The nanobody covers a surface of PurS, a subunit of phosphoribosylformylglycinamidine synthase, formed mainly by two loops and the strand and helix ends beside them. This surface presents both nonpolar side chains and exposed backbone.

Target sequence: MATSVQISRETSGAGAKTRPGTLVGVSRVVVDVVLKPEISDPQGQAVLGALGRLGHDSIRSVRQGKHFVLEVDGTPDEAELKQIAETLLANPVIEDVELHLTTD

Starting nanobody: QVQLQESGGGLVQAGGSLRLSCAASGSTLSNSITGWYRQAPGKEREFVAAIDEDGQPYYADSVKGRFTISRDNAKNTVYLQMNSLKPEDTAVYYCAVNQRFVPGDVYWGQGTQVTVSS

In silico complex, binder last:
């Protein structure tokens, strides 16, 4: 077993605006962490149960994850970010990670 | 250096029970995420169950309700209680430990064979 880390890249595009809270010379990286798809999500099951009790019967499943926003000085080092995600942000026994890099 | 020793495997009839143990040295399991994976011949290794530092258990959908993971901190040992066993549970079961802040390392035991006959 190993944590699978996927990297998605998006270009900000011409005319893109600086996001609120973004400092000049700071890159923004998003890290999404989810349980591996074969693992039953106890928090999702608790929410699903509550939804059923409240009459929301069309919801058939719920899964939750973690969403990290990193502000990084300069150009992000992909290898370093991958290592941080695999060793600090995710539990590789139970979770998968996706890094979202915004290139400017 | 982390060392993991699995035990408790064997031959059992369908519907029966077994308890697997994973005893650790060189790592404190209460500060680690410990899990069980299994591999049947000709198949890829698949997740079974894990227990995190806070004691929260996680189960694959295929074993939820039949298997229970637990940890005994005094013995530095994680257990997998397997009930209502089915022939499709036949596999080598491996203990896996993630030692945080060590790059890329999940530590694996040698495996213990579980065989469920019909």

All structures and changes in binding described here come from computation, not measurement. Residues are numbered sequentially along each chain, without an antibody numbering scheme. Each variant is built on and compared with the reference, the best design up to that point, and all substitutions are in the binder.

P57L+N98H is predicted to strengthen binding and becomes the reference. In CDR3, Asn98 rests against target Pro92; His98 keeps that contact, reaches target Thr87 and Asn91, and hydrogen-bonds to the Thr87 backbone. Position 57, in CDR2, only grazes target Pro42 as either proline or leucine. The larger, still polar histidine is the likelier source of the gain, although neither substitution is tested alone.

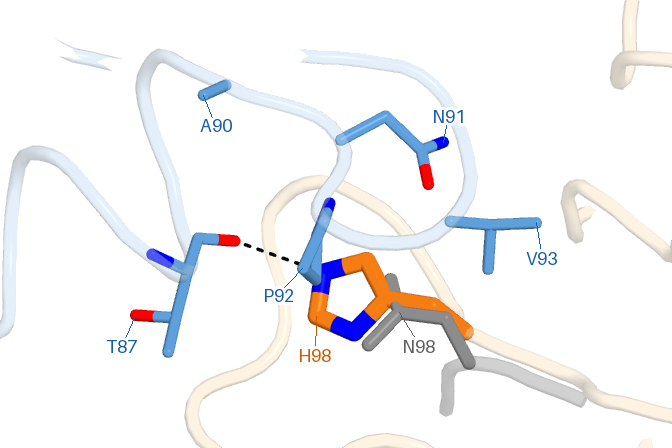
N98H beside target Thr87, Asn91 and Pro92, with the old side chain gray, the new one orange and target residues blue. Only one of the repeated predictions is pictured each time, with dashes for its possible hydrogen bonds; the text counts only contacts that most of the models share.

E53D+L57I leaves predicted binding about the same and is not retained. Neither acidic side chain at CDR2 position 53 makes a lasting target contact, and Ile57 brushes target Pro42 as lightly as Leu57 does.

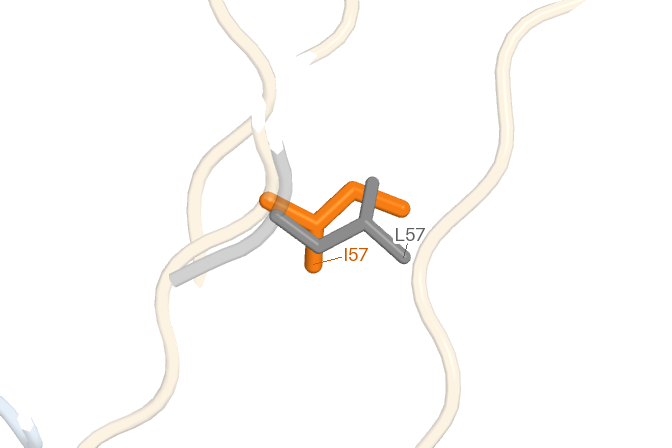
L57I, with no target residue near enough to be drawn.

Y58R+Y59N is a much poorer predicted binder. In the reference, CDR2 Tyr58 lies on a hydrophobic patch of target Leu35, Ile39, Pro42 and Ile94, while binder Tyr59 pairs backbone to backbone with target Ser40. The variant cannot be placed reliably, so its contacts are unknown, but a charged arginine would plausibly suit that patch poorly.

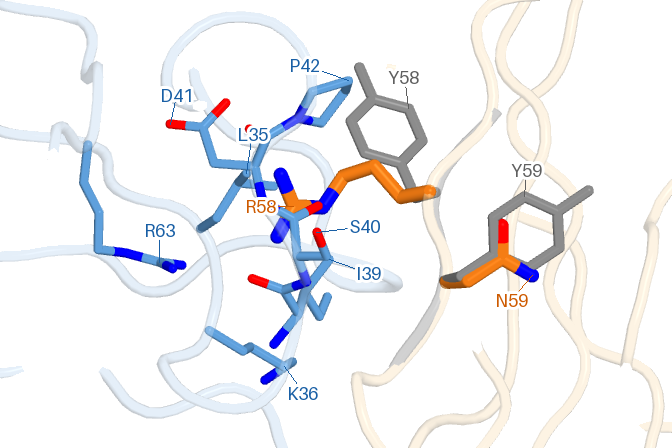
Y58R+Y59N laid onto the reference pose, near target Leu35, Ile39, Ser40 and Pro42.

Y58F+F101W+G104A is computed to be strongly unfavorable, and no dependable binding mode emerges. It removes the Tyr58 hydroxyl and enlarges CDR3 residues Phe101, which skims target Thr87 and Leu88, and Gly104, which skims Thr87. Added bulk or lost flexibility may disturb the loop, but the effects cannot be separated.

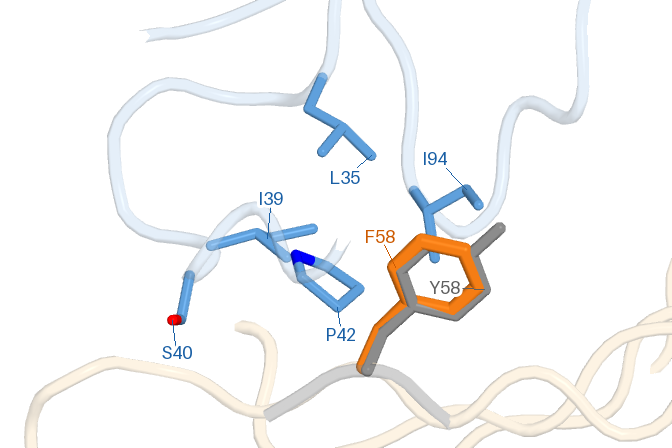
Y58F among target Leu35, Ile39, Pro42 and Ile94.

G35H+Y58R is predicted to destabilize the complex greatly, leaving its geometry uncertain. Arginine again replaces the ring on the hydrophobic patch. In addition, CDR1 Gly35 lies just within reach of target Val93, where there may be little room for histidine.

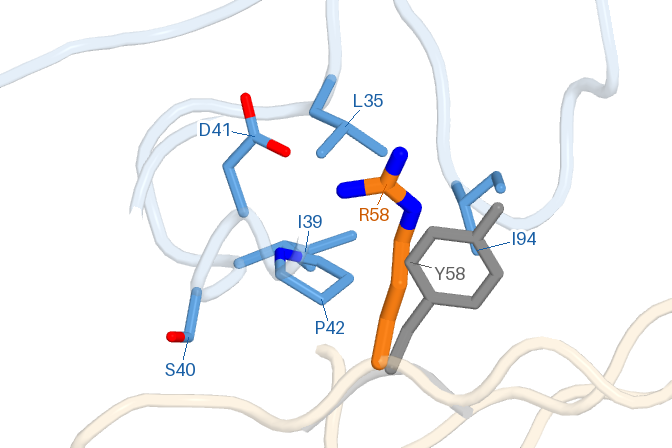
Y58R superimposed on the reference pose, with target Leu35, Ile39, Pro42 and Ile94.

Y58F+F101L is a poorer predicted binder. Phe58 keeps the hydrophobic contacts of the tyrosine and Leu101 settles against target Leu88, but binder His98 loses its hydrogen bond to the target Thr87 backbone. That indirect loss may explain the decline, though the missing hydroxyl could also matter.

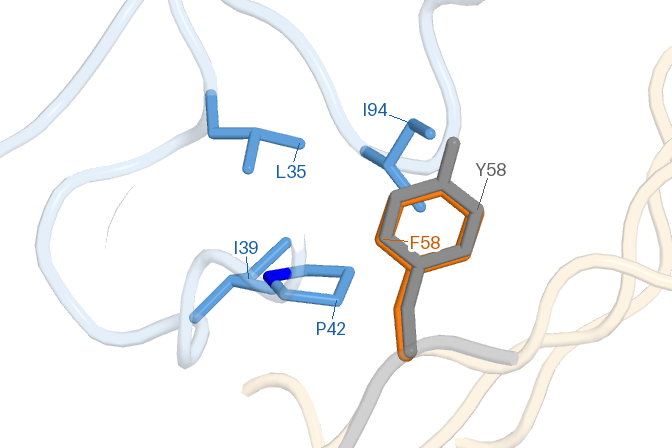
Y58F with target Leu35, Ile39, Pro42 and Ile94.

Y58G+P103L is predicted to weaken binding sharply, and the model finds no convincing placement. Glycine removes the whole side chain that covers the hydrophobic patch, while leucine replaces a rigid CDR3 proline resting on target Leu88. Lost packing and an altered loop shape are both plausible causes.

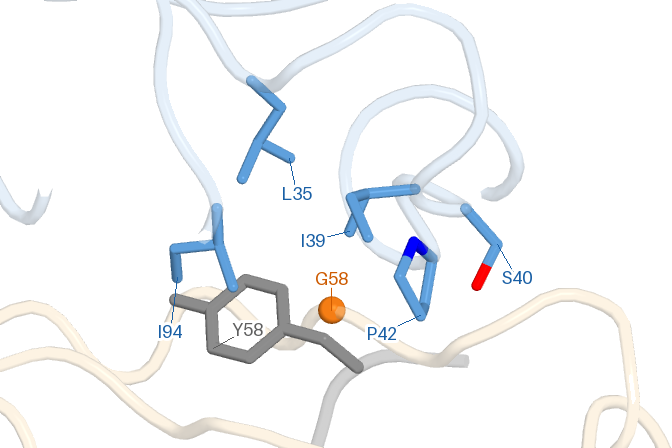
Y58G near target Leu35, Ile39, Pro42 and Ile94.

For I33L+G35M+F101Y, the computed effect is highly unfavorable. CDR1 Ile33 contacts target Asn91, Val93 and Ile94 in the reference, and binder Gly35 also borders Val93. Reshaping one and enlarging the other could crowd this target loop, while Tyr101 adds a hydroxyl at a marginal contact. Without a reliable structure, these remain guesses.

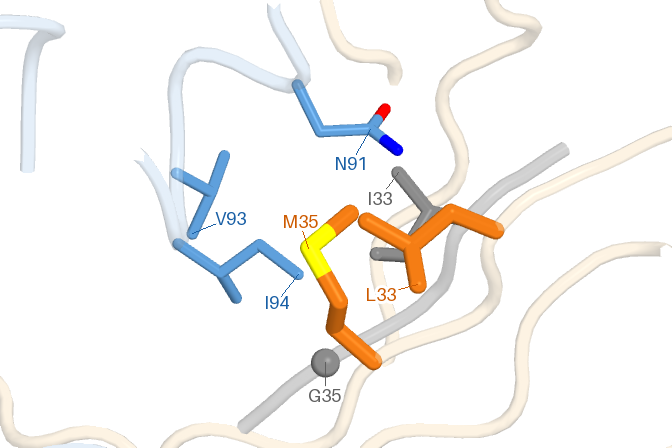
I33L+G35M facing target Asn91, Val93 and Ile94.

H98D+F101I gives a far poorer predicted binder, with no well-defined pose. Unlike His98, a charged aspartate side chain cannot donate a hydrogen bond to a backbone carbonyl, the probable partner at target Thr87. The contribution of the branched Ile101 is unresolved.

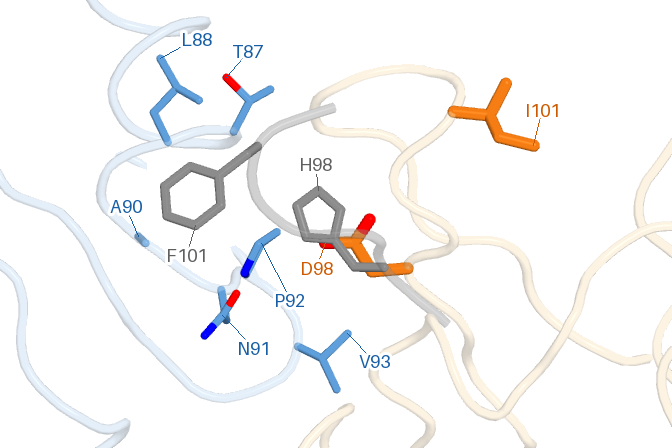
H98D+F101I beside target Thr87, Leu88, Asn91 and Pro92.

G35S+E53W+H98F is predicted to destabilize the complex severely, and its orientation on the target is uncertain. Phe98 keeps a ring but lacks the nitrogens that let histidine bond to target Thr87. Ser35 adds a side chain near target Val93, and Trp53 adds bulk at a position previously out of steady contact. Any of these may contribute.

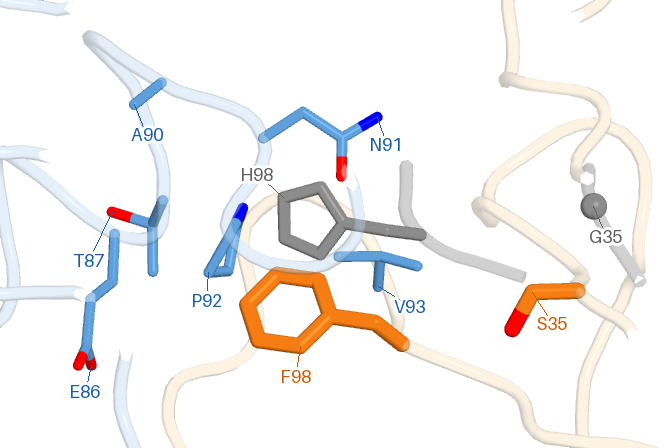
G35S+H98F with target Thr87, Asn91, Pro92 and Val93.

I33N+D105G+V106L is computed to be favorable and becomes the reference, with Leu57 and His98 retained. Asn33 gives up the isoleucine contacts with target Val93 and Ile94 but hydrogen-bonds to target Asn91, a natural partner for an amide. In CDR3, Gly105 grazes target Thr87 where aspartate had no steady contact, and Leu106 keeps target Pro92 while losing Val93. The unchanged binder Arg100 now lies against target Leu88 and bonds to the backbone of Leu88 and Ala90. Removing a nearby charge or loosening the loop may allow this, but no single substitution can be credited.

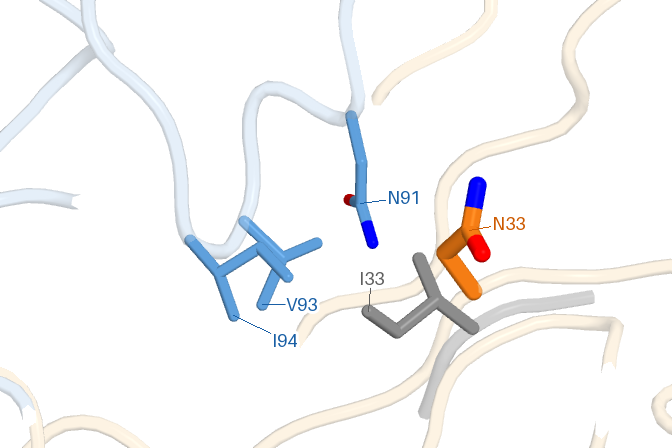
I33N next to target Asn91, Val93 and Ile94.

Q56I+P103D is a better predicted binder and is carried forward as the reference. In CDR2, Ile56 touches target Pro42 less than Gln56 does. Asp103 loses the faint contact of proline with target Gln83, and binder Phe101 no longer rests on target Leu88. The contacts do not explain the improvement.

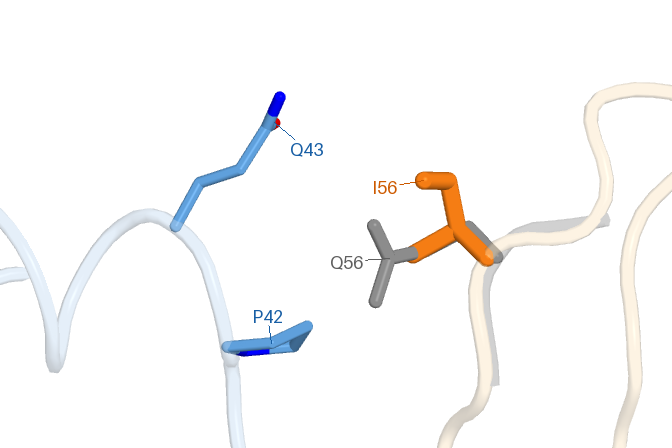
Q56I near target Pro42 and Gln43.

S32V+V102S+G105I is predicted to weaken binding greatly. None of these CDR1 and CDR3 positions holds a steady target contact before or after, yet binder Arg100 loses its hydrogen bond to the target Ala90 backbone. An indirect change in loop shape is plausible, perhaps from replacing flexible glycine with branched isoleucine.

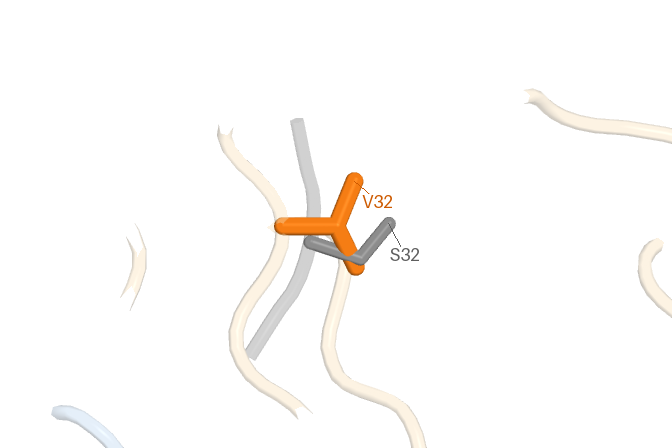
S32V, with no target residue within drawing distance.

Y58I+G104A is computed to be markedly unfavorable. Ile58 keeps target Ile39 and Ile94 but no longer reaches Leu35 or Pro42, and Ala104 meets target Thr87. Binder Tyr59 and Lys64 lose their hydrogen bonds to target Ser40, while binder Tyr37 and the Phe47 backbone gain bonds to target Lys36 and Glu38, respectively. The interface appears to shift, suggesting that hydrophobicity alone does not replace the reach of the ring.

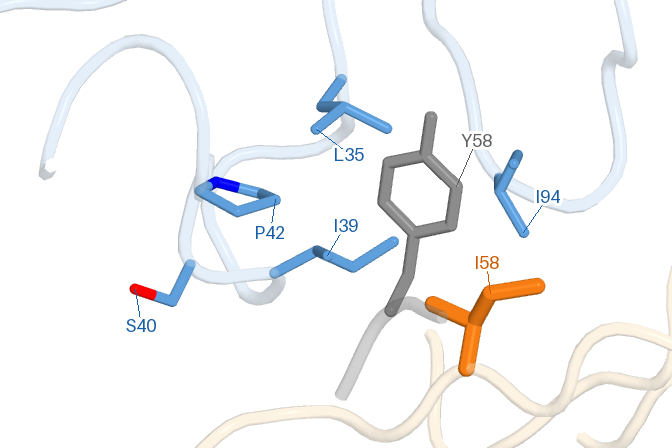
Y58I among target Leu35, Ile39, Ser40, Pro42 and Ile94.

With R100I+L106K, the complex is predicted to be strongly destabilized. Arg100 bonds to the backbone of target Leu88 and Ala90 despite the like charge of nearby target Lys66. Ile100 has no side-chain donor and only brushes Leu88. Lys106 adds a bond to the target Pro92 backbone and binder Phe47 gains contact with target Glu38, but these apparently do not compensate.

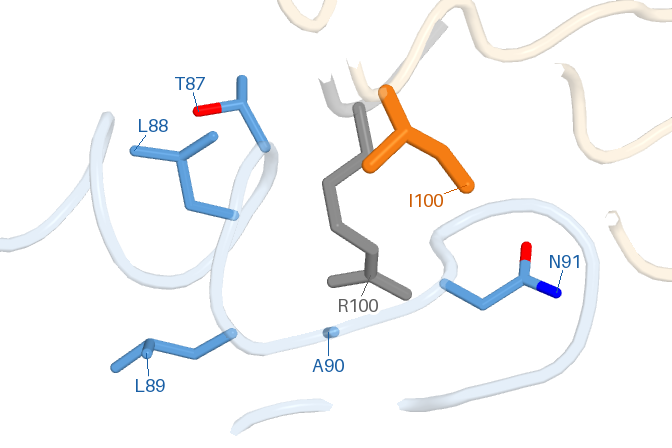
R100I beside target Thr87, Leu88, Leu89 and Ala90.

L57V+L106F is predicted to weaken binding and is not retained. Val57 grazes target Pro42 just as leucine does, whereas Phe106 leaves target Pro92 for Ala2 and Val93. The displaced contact at position 106 is the likelier cause.

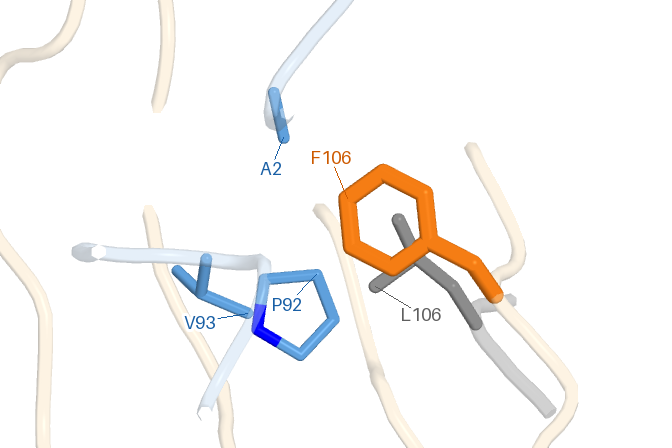
L106F with target Ala2, Pro92 and Val93.

The best design overall carries I33N+Q56I+P57L+N98H+P103D+D105G+V106L. It is a far better predicted binder than the starting nanobody, and its interface is modelled with confidence.

Final nanobody: QVQLQESGGGLVQAGGSLRLSCAASGSTLSNSNTGWYRQAPGKEREFVAAIDEDGILYYADSVKGRFTISRDNAKNTVYLQMNSLKPEDTAVYYCAVHQRFVDGGLYWGQGTQVTVSS

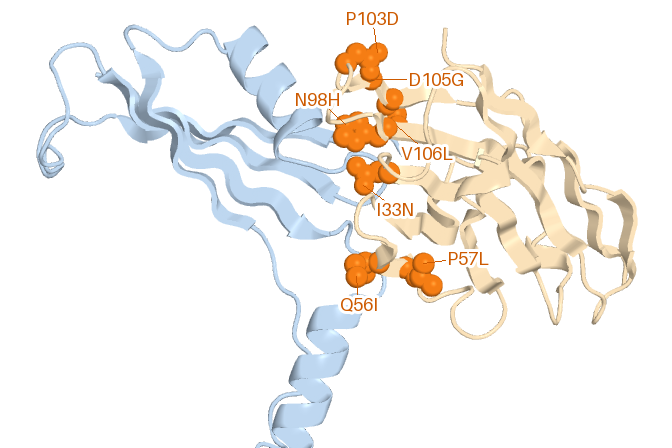
The whole final complex, with the target pale blue, the binder pale orange and side chains that differ from the start as orange spheres.

The predictions favor a binder that covers the hydrophobic patch of PurS and hydrogen-bonds to its exposed backbone. Binder Tyr58 spans target Leu35, Ile39, Pro42 and Ile94, assisted by framework Phe47. Every variant replacing this tyrosine fares worse, although each also carries another substitution. Around the patch, binder Tyr59 and Lys64 bond to target Ser40, binder Asp61 to target Glu38, and binder Tyr37 to target Val93.

Along the target stretch from Thr87 to Pro92, the preferred binder side chains are hydrogen-bond donors: histidine at 98 and arginine at 100 for the backbone, and asparagine at 33 for target Asn91. A medium aliphatic residue at 106 suits target Pro92. The predictions disfavor charged or smaller residues at 58, loss of the donors at 98 and 100, and lysine or phenylalanine at 106. They also favor glycine at 35, 104 and 105, where a side chain may crowd the target or reshape a loop. All these preferences are inferred from combined substitutions.